Biochemist: The target is a HEPN domain-containing protein from Gammaproteobacteria.

Target: MSNASQASVTNQKLDAARRFLQQSQQCEEAWLLAGLEGASLFHLRSALNGLLQEVKTAYSLKSELDILKLQHAAKEEGVVVPTLSELSDLALQPHSWLNQLEQAFLAQLECHYTSFSSMSSDNIIGKGSDAGASVGLYLSKLVELVLRFREESSEY

Starting minibinder: MSVKEDLLEAIDRAEKDEITYKEYYRETLKVLKKHFPDKNDYYDAVISFLGISGKGYGEPEDYGLTKEEFIKAERKVVESFIKEIQ

Structural biologist: All structures and changes in binding here are predicted, not measured.

Biochemist: What's the verdict on binder arginine 26 to leucine with tyrosine 43 to phenylalanine? Arg26 salt-bridges target Glu151 and hydrogen-bonds Ser154; Tyr43 rests against target Val143, Glu144 and Leu147.

Structural biologist: Predicted to be detrimental. Leu26 makes no lasting contact and Phe43 loses Leu147. Either loss could be responsible.

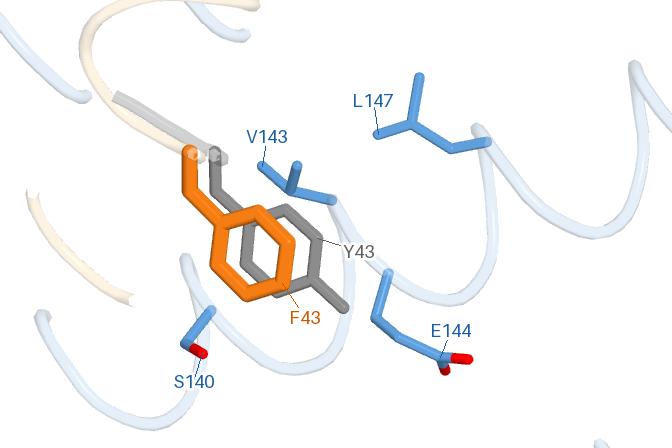
Tyrosine 43 (gray) to phenylalanine (orange), with target Ser140, Val143, Glu144 and Leu147 (blue). These views use one predicted model apiece and draw its polar contacts as dashes; only those that persist from model to model count as bonds in the text.

Biochemist: Binder Tyr57 hydrogen-bonds target Asn3 and touches Ala7 and Arg150. Should we expect improvement from tyrosine 57 to alanine?

Structural biologist: No, expect a decline. Alanine keeps none of those contacts, suggesting the ring helps anchor this loop.

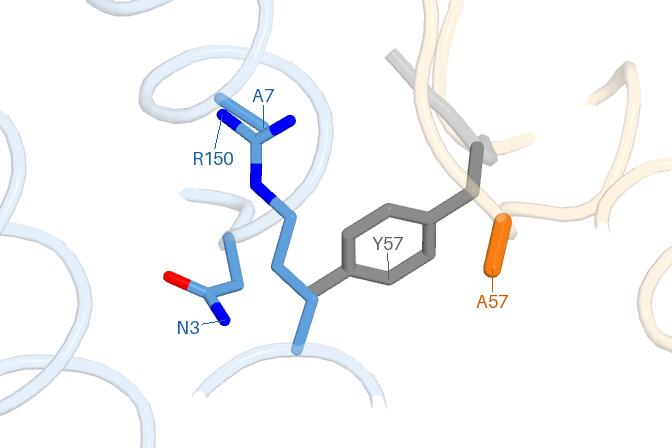
Tyrosine 57 to alanine, with target Asn3, Ala7 and Arg150.

Biochemist: Could lysine 33 to leucine weaken binding? This binder lysine has no steady target partner.

Structural biologist: Unlikely; predicted binding stays similar. Leucine also sits away from the target.

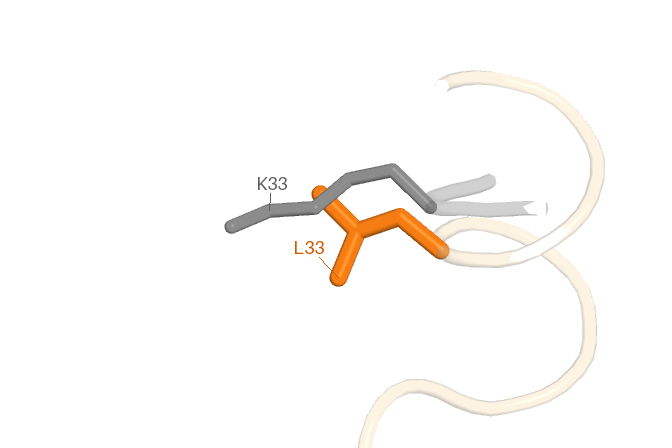
Lysine 33 to leucine, with no target residue nearby.

Biochemist: Evaluate glycine 58 to phenylalanine, where the binder's loop grazes target Ala4.

Structural biologist: It probably matches the working design. The ring meets target Asn3 and Ala4, but binder Tyr57 loses Asn3 and Ala7, perhaps an even trade.

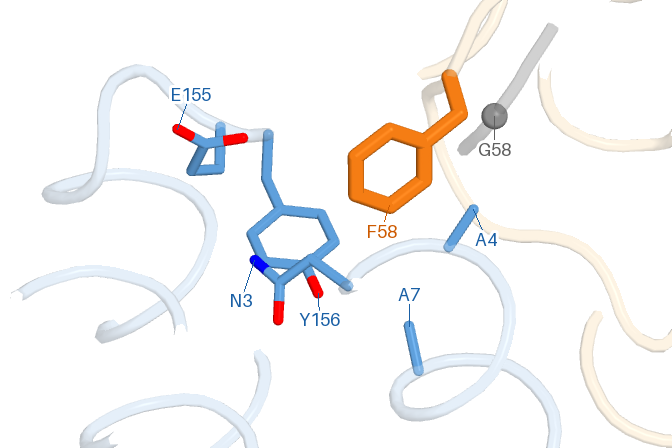
Glycine 58 to phenylalanine, with target Asn3, Ala4 and Ala7.

Biochemist: Your verdict on lysine 22 to leucine with tyrosine 43 to alanine? Binder Lys22 hydrogen-bonds target Ser154's backbone; Tyr43 covers the patch around target Val143.

Structural biologist: Detrimental, by prediction. Leu22 touches Ser154 without the bond, and Ala43 keeps only Val143. Binder Lys39 also nears target Lys141, so repulsion may compound these losses.

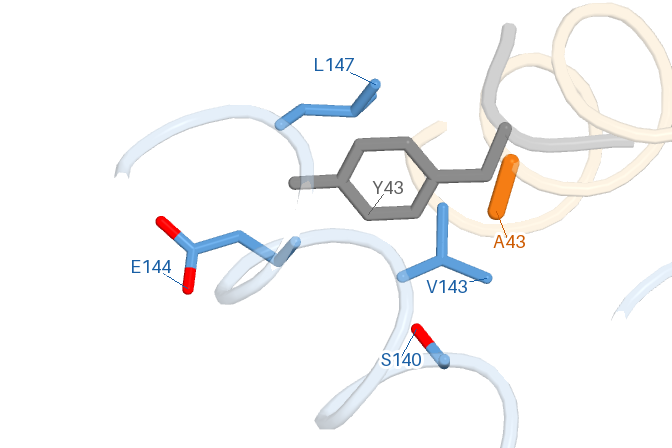
Tyrosine 43 to alanine, with target Val143, Glu144 and Leu147.

Biochemist: Would serine 48 to glutamine with lysine 55 to asparagine improve the binder? Ser48 grazes target Asp15 and Arg18; Lys55's backbone hydrogen-bonds target Asn11.

Structural biologist: Yes, improvement is expected, and this mutant becomes the working design. Gln48 lies against Arg18 and Asn55 keeps the backbone bond, though binder Glu84 loses its bridge to Arg18. Glutamine's reach may help, but neither edit is isolated.

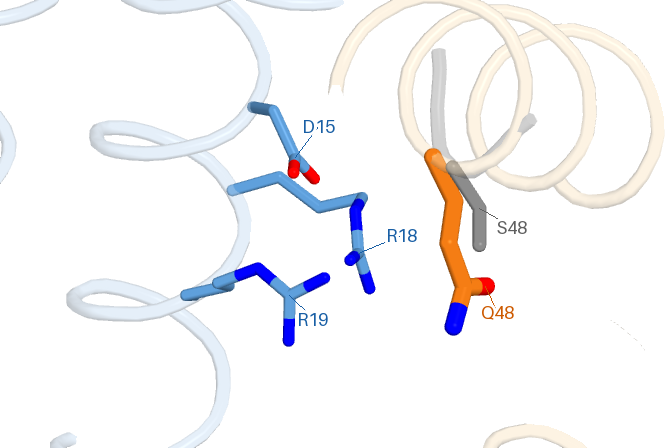
Serine 48 to glutamine, with target Asp15, Arg18 and Arg19.

Biochemist: Could asparagine 40 to glutamine with leucine 50 to glutamine weaken binding? On the binder's third helix, Asn40 hydrogen-bonds target Ser140 and Leu50 touches target Asn11.

Structural biologist: Yes, weakening is predicted. Gln40 only brushes Ser140, while Gln50 keeps Asn11 and hydrogen-bonds target Arg150. That bond may not repay the lost one and the cost of burying a polar group.

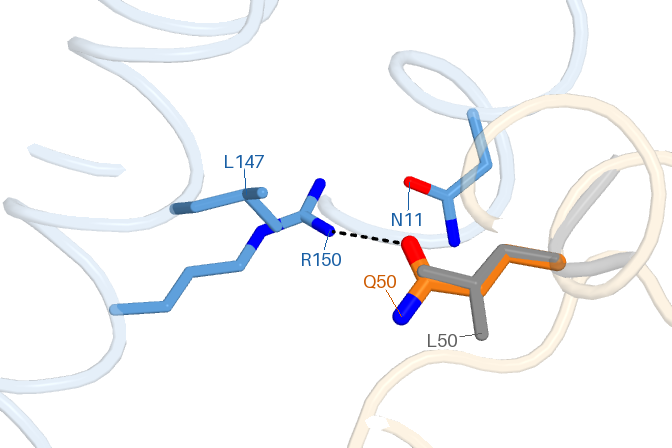
Leucine 50 to glutamine, with target Asn11, Leu147 and Arg150.

Biochemist: Evaluate isoleucine 52 to methionine with glutamate 84 to isoleucine. Binder Ile52 skims target Asp15 and Arg19; Glu84, on the binder's fourth helix, salt-bridges Arg19.

Structural biologist: It probably falls far below the working design. Neither replacement holds the target, and binder Asn40 and Asp44 lose target Ser140 and Arg18, respectively. The missing charge pair is a plausible cause, though Met52 may contribute.

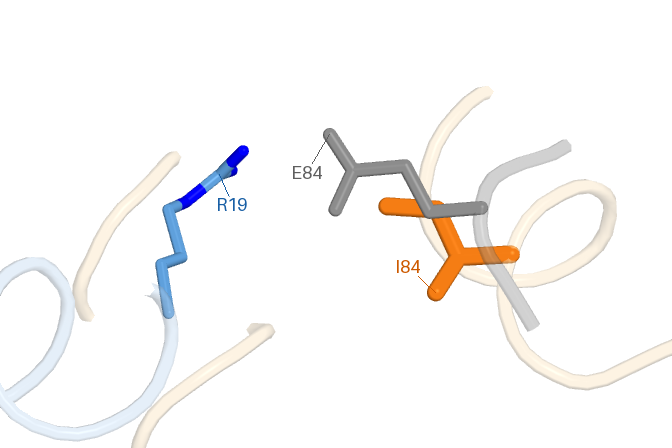
Glutamate 84 to isoleucine, with target Arg19.

Biochemist: What's the verdict on asparagine 55 to threonine with tyrosine 63 to isoleucine? In the binder's loop, Asn55's backbone bonds target Asn11 and Tyr63 touches target Ala4.

Structural biologist: Computed to be detrimental. Thr55 merely grazes target Ala4 and Ser8, Ile63 shifts to target Ser5, and binder Asp62 loses Ala4. The loop probably sits less snugly.

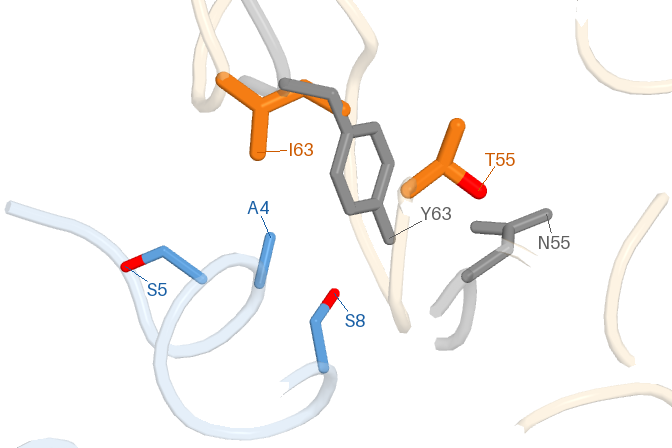
Asparagine 55 to threonine and tyrosine 63 to isoleucine, with target Ala4, Ser5 and Ser8.

Biochemist: Should tyrosine 43 to leucine with tyrosine 63 to histidine improve the binder? Tyr43 now covers target Ser140, Val143, Glu144 and Leu147; Tyr63 meets target Ala4.

Structural biologist: No, expect no meaningful change. Leu43 loses only Leu147, His63 skims the target, and binder Asn40 loses its bond. A new salt bridge from binder Lys39 to Glu144 may compensate.

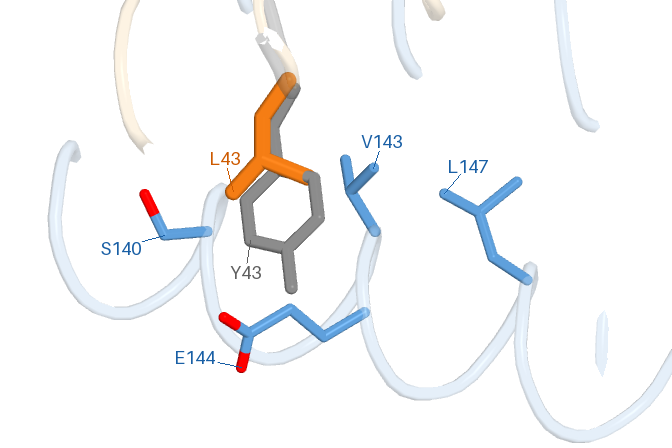
Tyrosine 43 to leucine, with target Ser140, Val143, Glu144 and Leu147.

Biochemist: Could aspartate 62 to threonine weaken binding? Binder Asp62 touches target Ser2 and Ala4, and its backbone hydrogen-bonds Ser5.

Structural biologist: Yes, predicted binding weakens. Threonine retains only Ala4; its branching may disfavor the backbone shape needed for that bond.

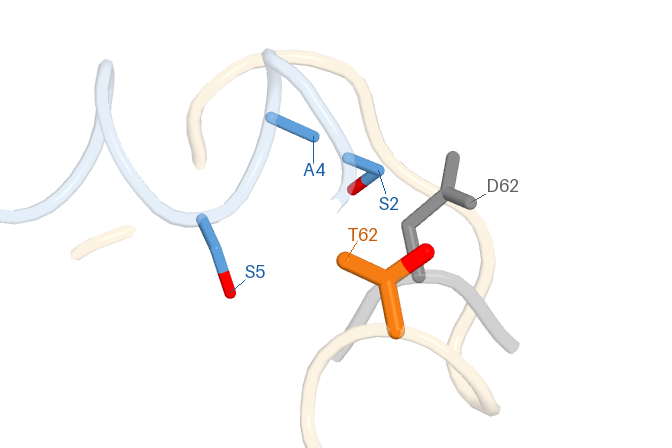
Aspartate 62 to threonine, with target Ser2, Ala4 and Ser5.

Biochemist: Evaluate glutamate 84 to tryptophan, replacing the binder's salt-bridge partner for target Arg19.

Structural biologist: It probably underperforms the working design by a wide margin. The binder can't be placed reliably, so its contacts are unknown. Lost charge and added bulk are both suspects.

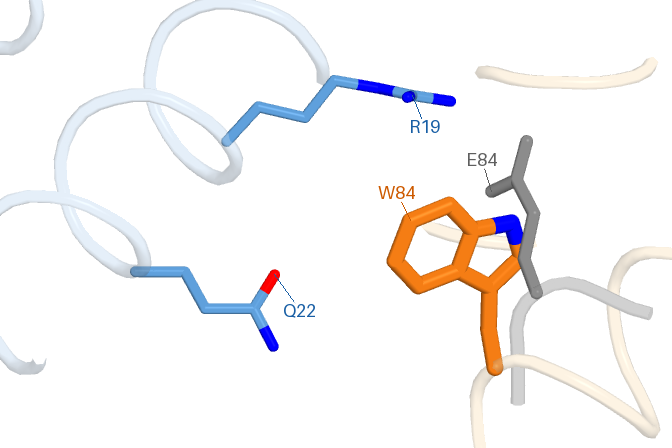
Glutamate 84 to tryptophan, with target Arg19 and Gln22.

Biochemist: Your verdict on tyrosine 57 to alanine with serine 80 to lysine? Binder Tyr57 now touches only target Arg150; binder Ser80 has no steady partner.

Structural biologist: Predicted to be beneficial, so both edits enter the working design. Ala57 meets target Tyr156 and binder Tyr25 hydrogen-bonds Arg150, although binder Arg26 loses its salt bridge and Asn40 its bond. Lys80 makes no lasting contact. Alanine hurts the starting design, so perhaps the ring has less to do here, or Lys80 helps indirectly.

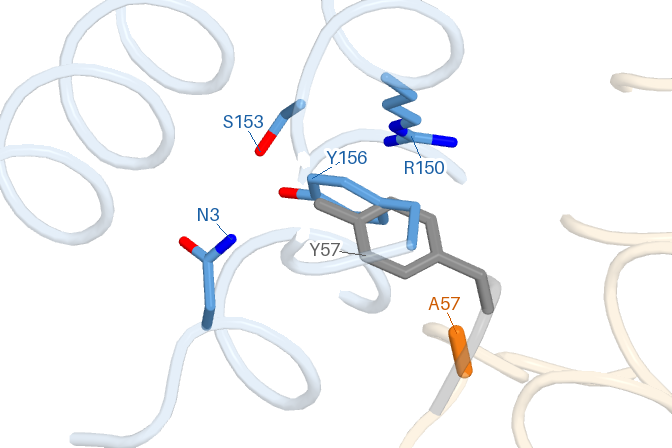
Tyrosine 57 to alanine, with target Asn3, Arg150 and Tyr156.

Biochemist: Would aspartate 62 to threonine improve this working design? Binder Asp62 touches target Ala4 and bonds Ser5 through its backbone.

Structural biologist: No, expect about the same. Threonine only brushes target Ser2, Ala4 and Ser5. The contacts don't explain why losing the bond is now tolerated.

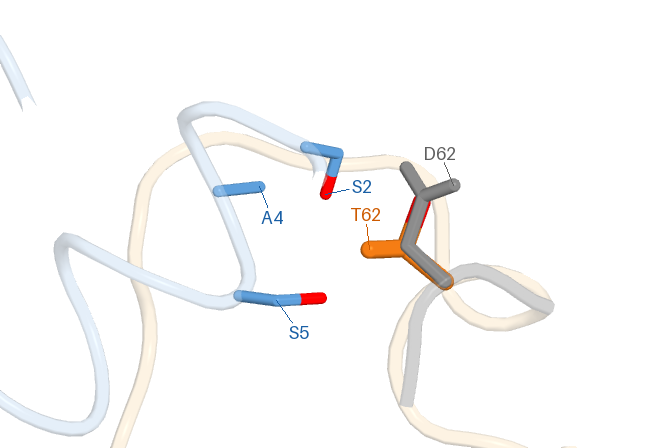
Aspartate 62 to threonine, with target Ser2, Ala4 and Ser5.

Biochemist: Could leucine 50 to glutamine with isoleucine 52 to glutamine weaken binding? Binder Leu50 meets target Asn11; Ile52 grazes target Asp15 and Arg19.

Structural biologist: Yes, weaker binding is expected. Those contacts persist, but binder Tyr25 and Gly54 lose their hydrogen bonds to target Arg150 and Ser8. The hydrophobic residues may help position the helix and adjoining loop.

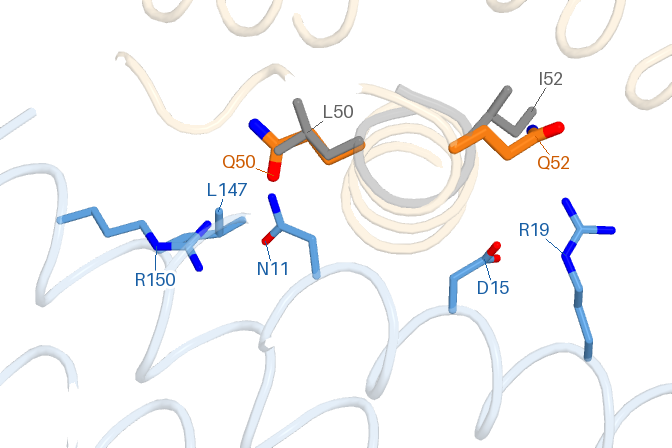
Leucine 50 and isoleucine 52 to glutamine, with target Asn11, Asp15, Arg19 and Arg150.

Biochemist: Evaluate valine 46 to alanine, where the binder's third helix presses against target Leu147.

Structural biologist: It probably outperforms the working design, and replaces it. Ala46 just grazes Leu147, which binder Tyr42 takes over from Tyr43. Binder Lys22 gains target Tyr156 and Asn40 regains target Ser140, though binder Ile47 loses target Arg18. Less bulk may let the helix settle better.

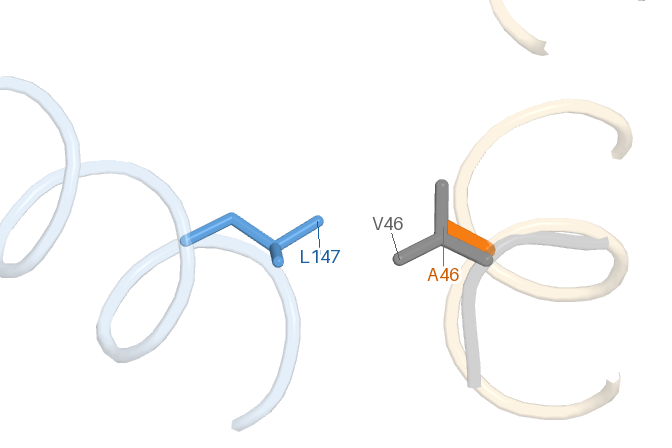
Valine 46 to alanine, with target Leu147.

Biochemist: What's the verdict on glutamine 48 to aspartate with glycine 56 to proline? Binder Gln48 touches target Arg18; Gly56 skims target Ala4, Ala7, Ser8 and Tyr156.

Structural biologist: Strongly detrimental, by prediction. Asp48 salt-bridges target Arg18 and Arg19 but approaches the negative Asp15. Pro56 presses against Ala4, Ala7 and Ser8, while binder Tyr25, Asn40 and Asp44 lose contacts. Repulsion or a stiffened loop could outweigh the gains.

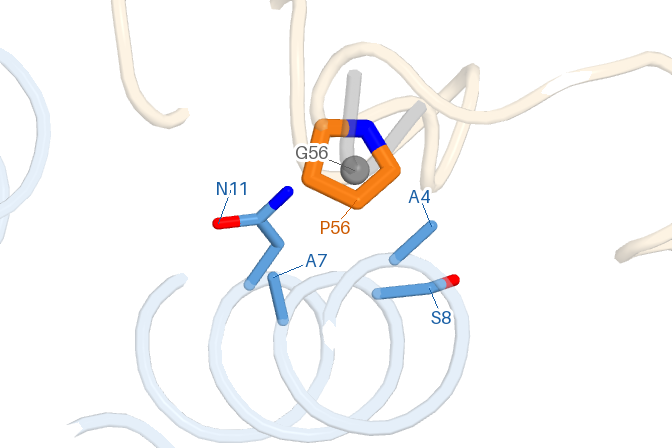
Glycine 56 to proline, with target Ala4, Ala7, Ser8 and Asn11.

Biochemist: Which design comes out best?

Structural biologist: The one carrying valine 46 to alanine, serine 48 to glutamine, lysine 55 to asparagine, tyrosine 57 to alanine and serine 80 to lysine. It is predicted to be far better than the start, with a confidently modelled interface.

Its sequence: MSVKEDLLEAIDRAEKDEITYKEYYRETLKVLKKHFPDKNDYYDAAIQFLGISGNGAGEPEDYGLTKEEFIKAERKVVEKFIKEIQ

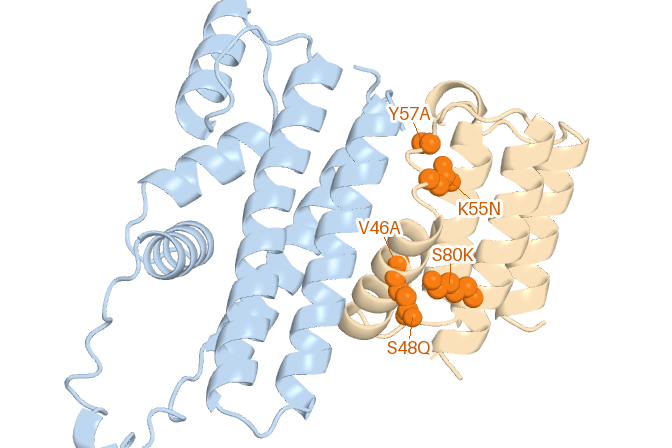
The final complex, with the target pale blue, the binder pale orange and changed side chains as orange spheres.

Biochemist: What does this target want from a binder?

Structural biologist: The predictions favor a helix with a hydrophobic face: binder Tyr42, Tyr43, Ile47 and Leu50 against target Leu147, Val143, Leu14 and Asn11, with a small residue at 46. Leucine at 43 is tolerated in one pairing.

For target Arg18 and Arg19, they favor neutral Gln48 and acidic Glu84 on the binder. The binder's loop offers backbone bonds from Gly54 and Asn55 to target Ser8 and Asn11, while its Tyr25 and Asn40 bond target Arg150 and Ser140.

They disfavor hydrophobic replacements for Glu84 and, judging only from paired edits, glutamine at 50, threonine at 55, and aspartate at 48 with proline at 56. Preferences at binder positions 57 and 62 depend on the surrounding sequence, so edits there need rechecking as the design changes.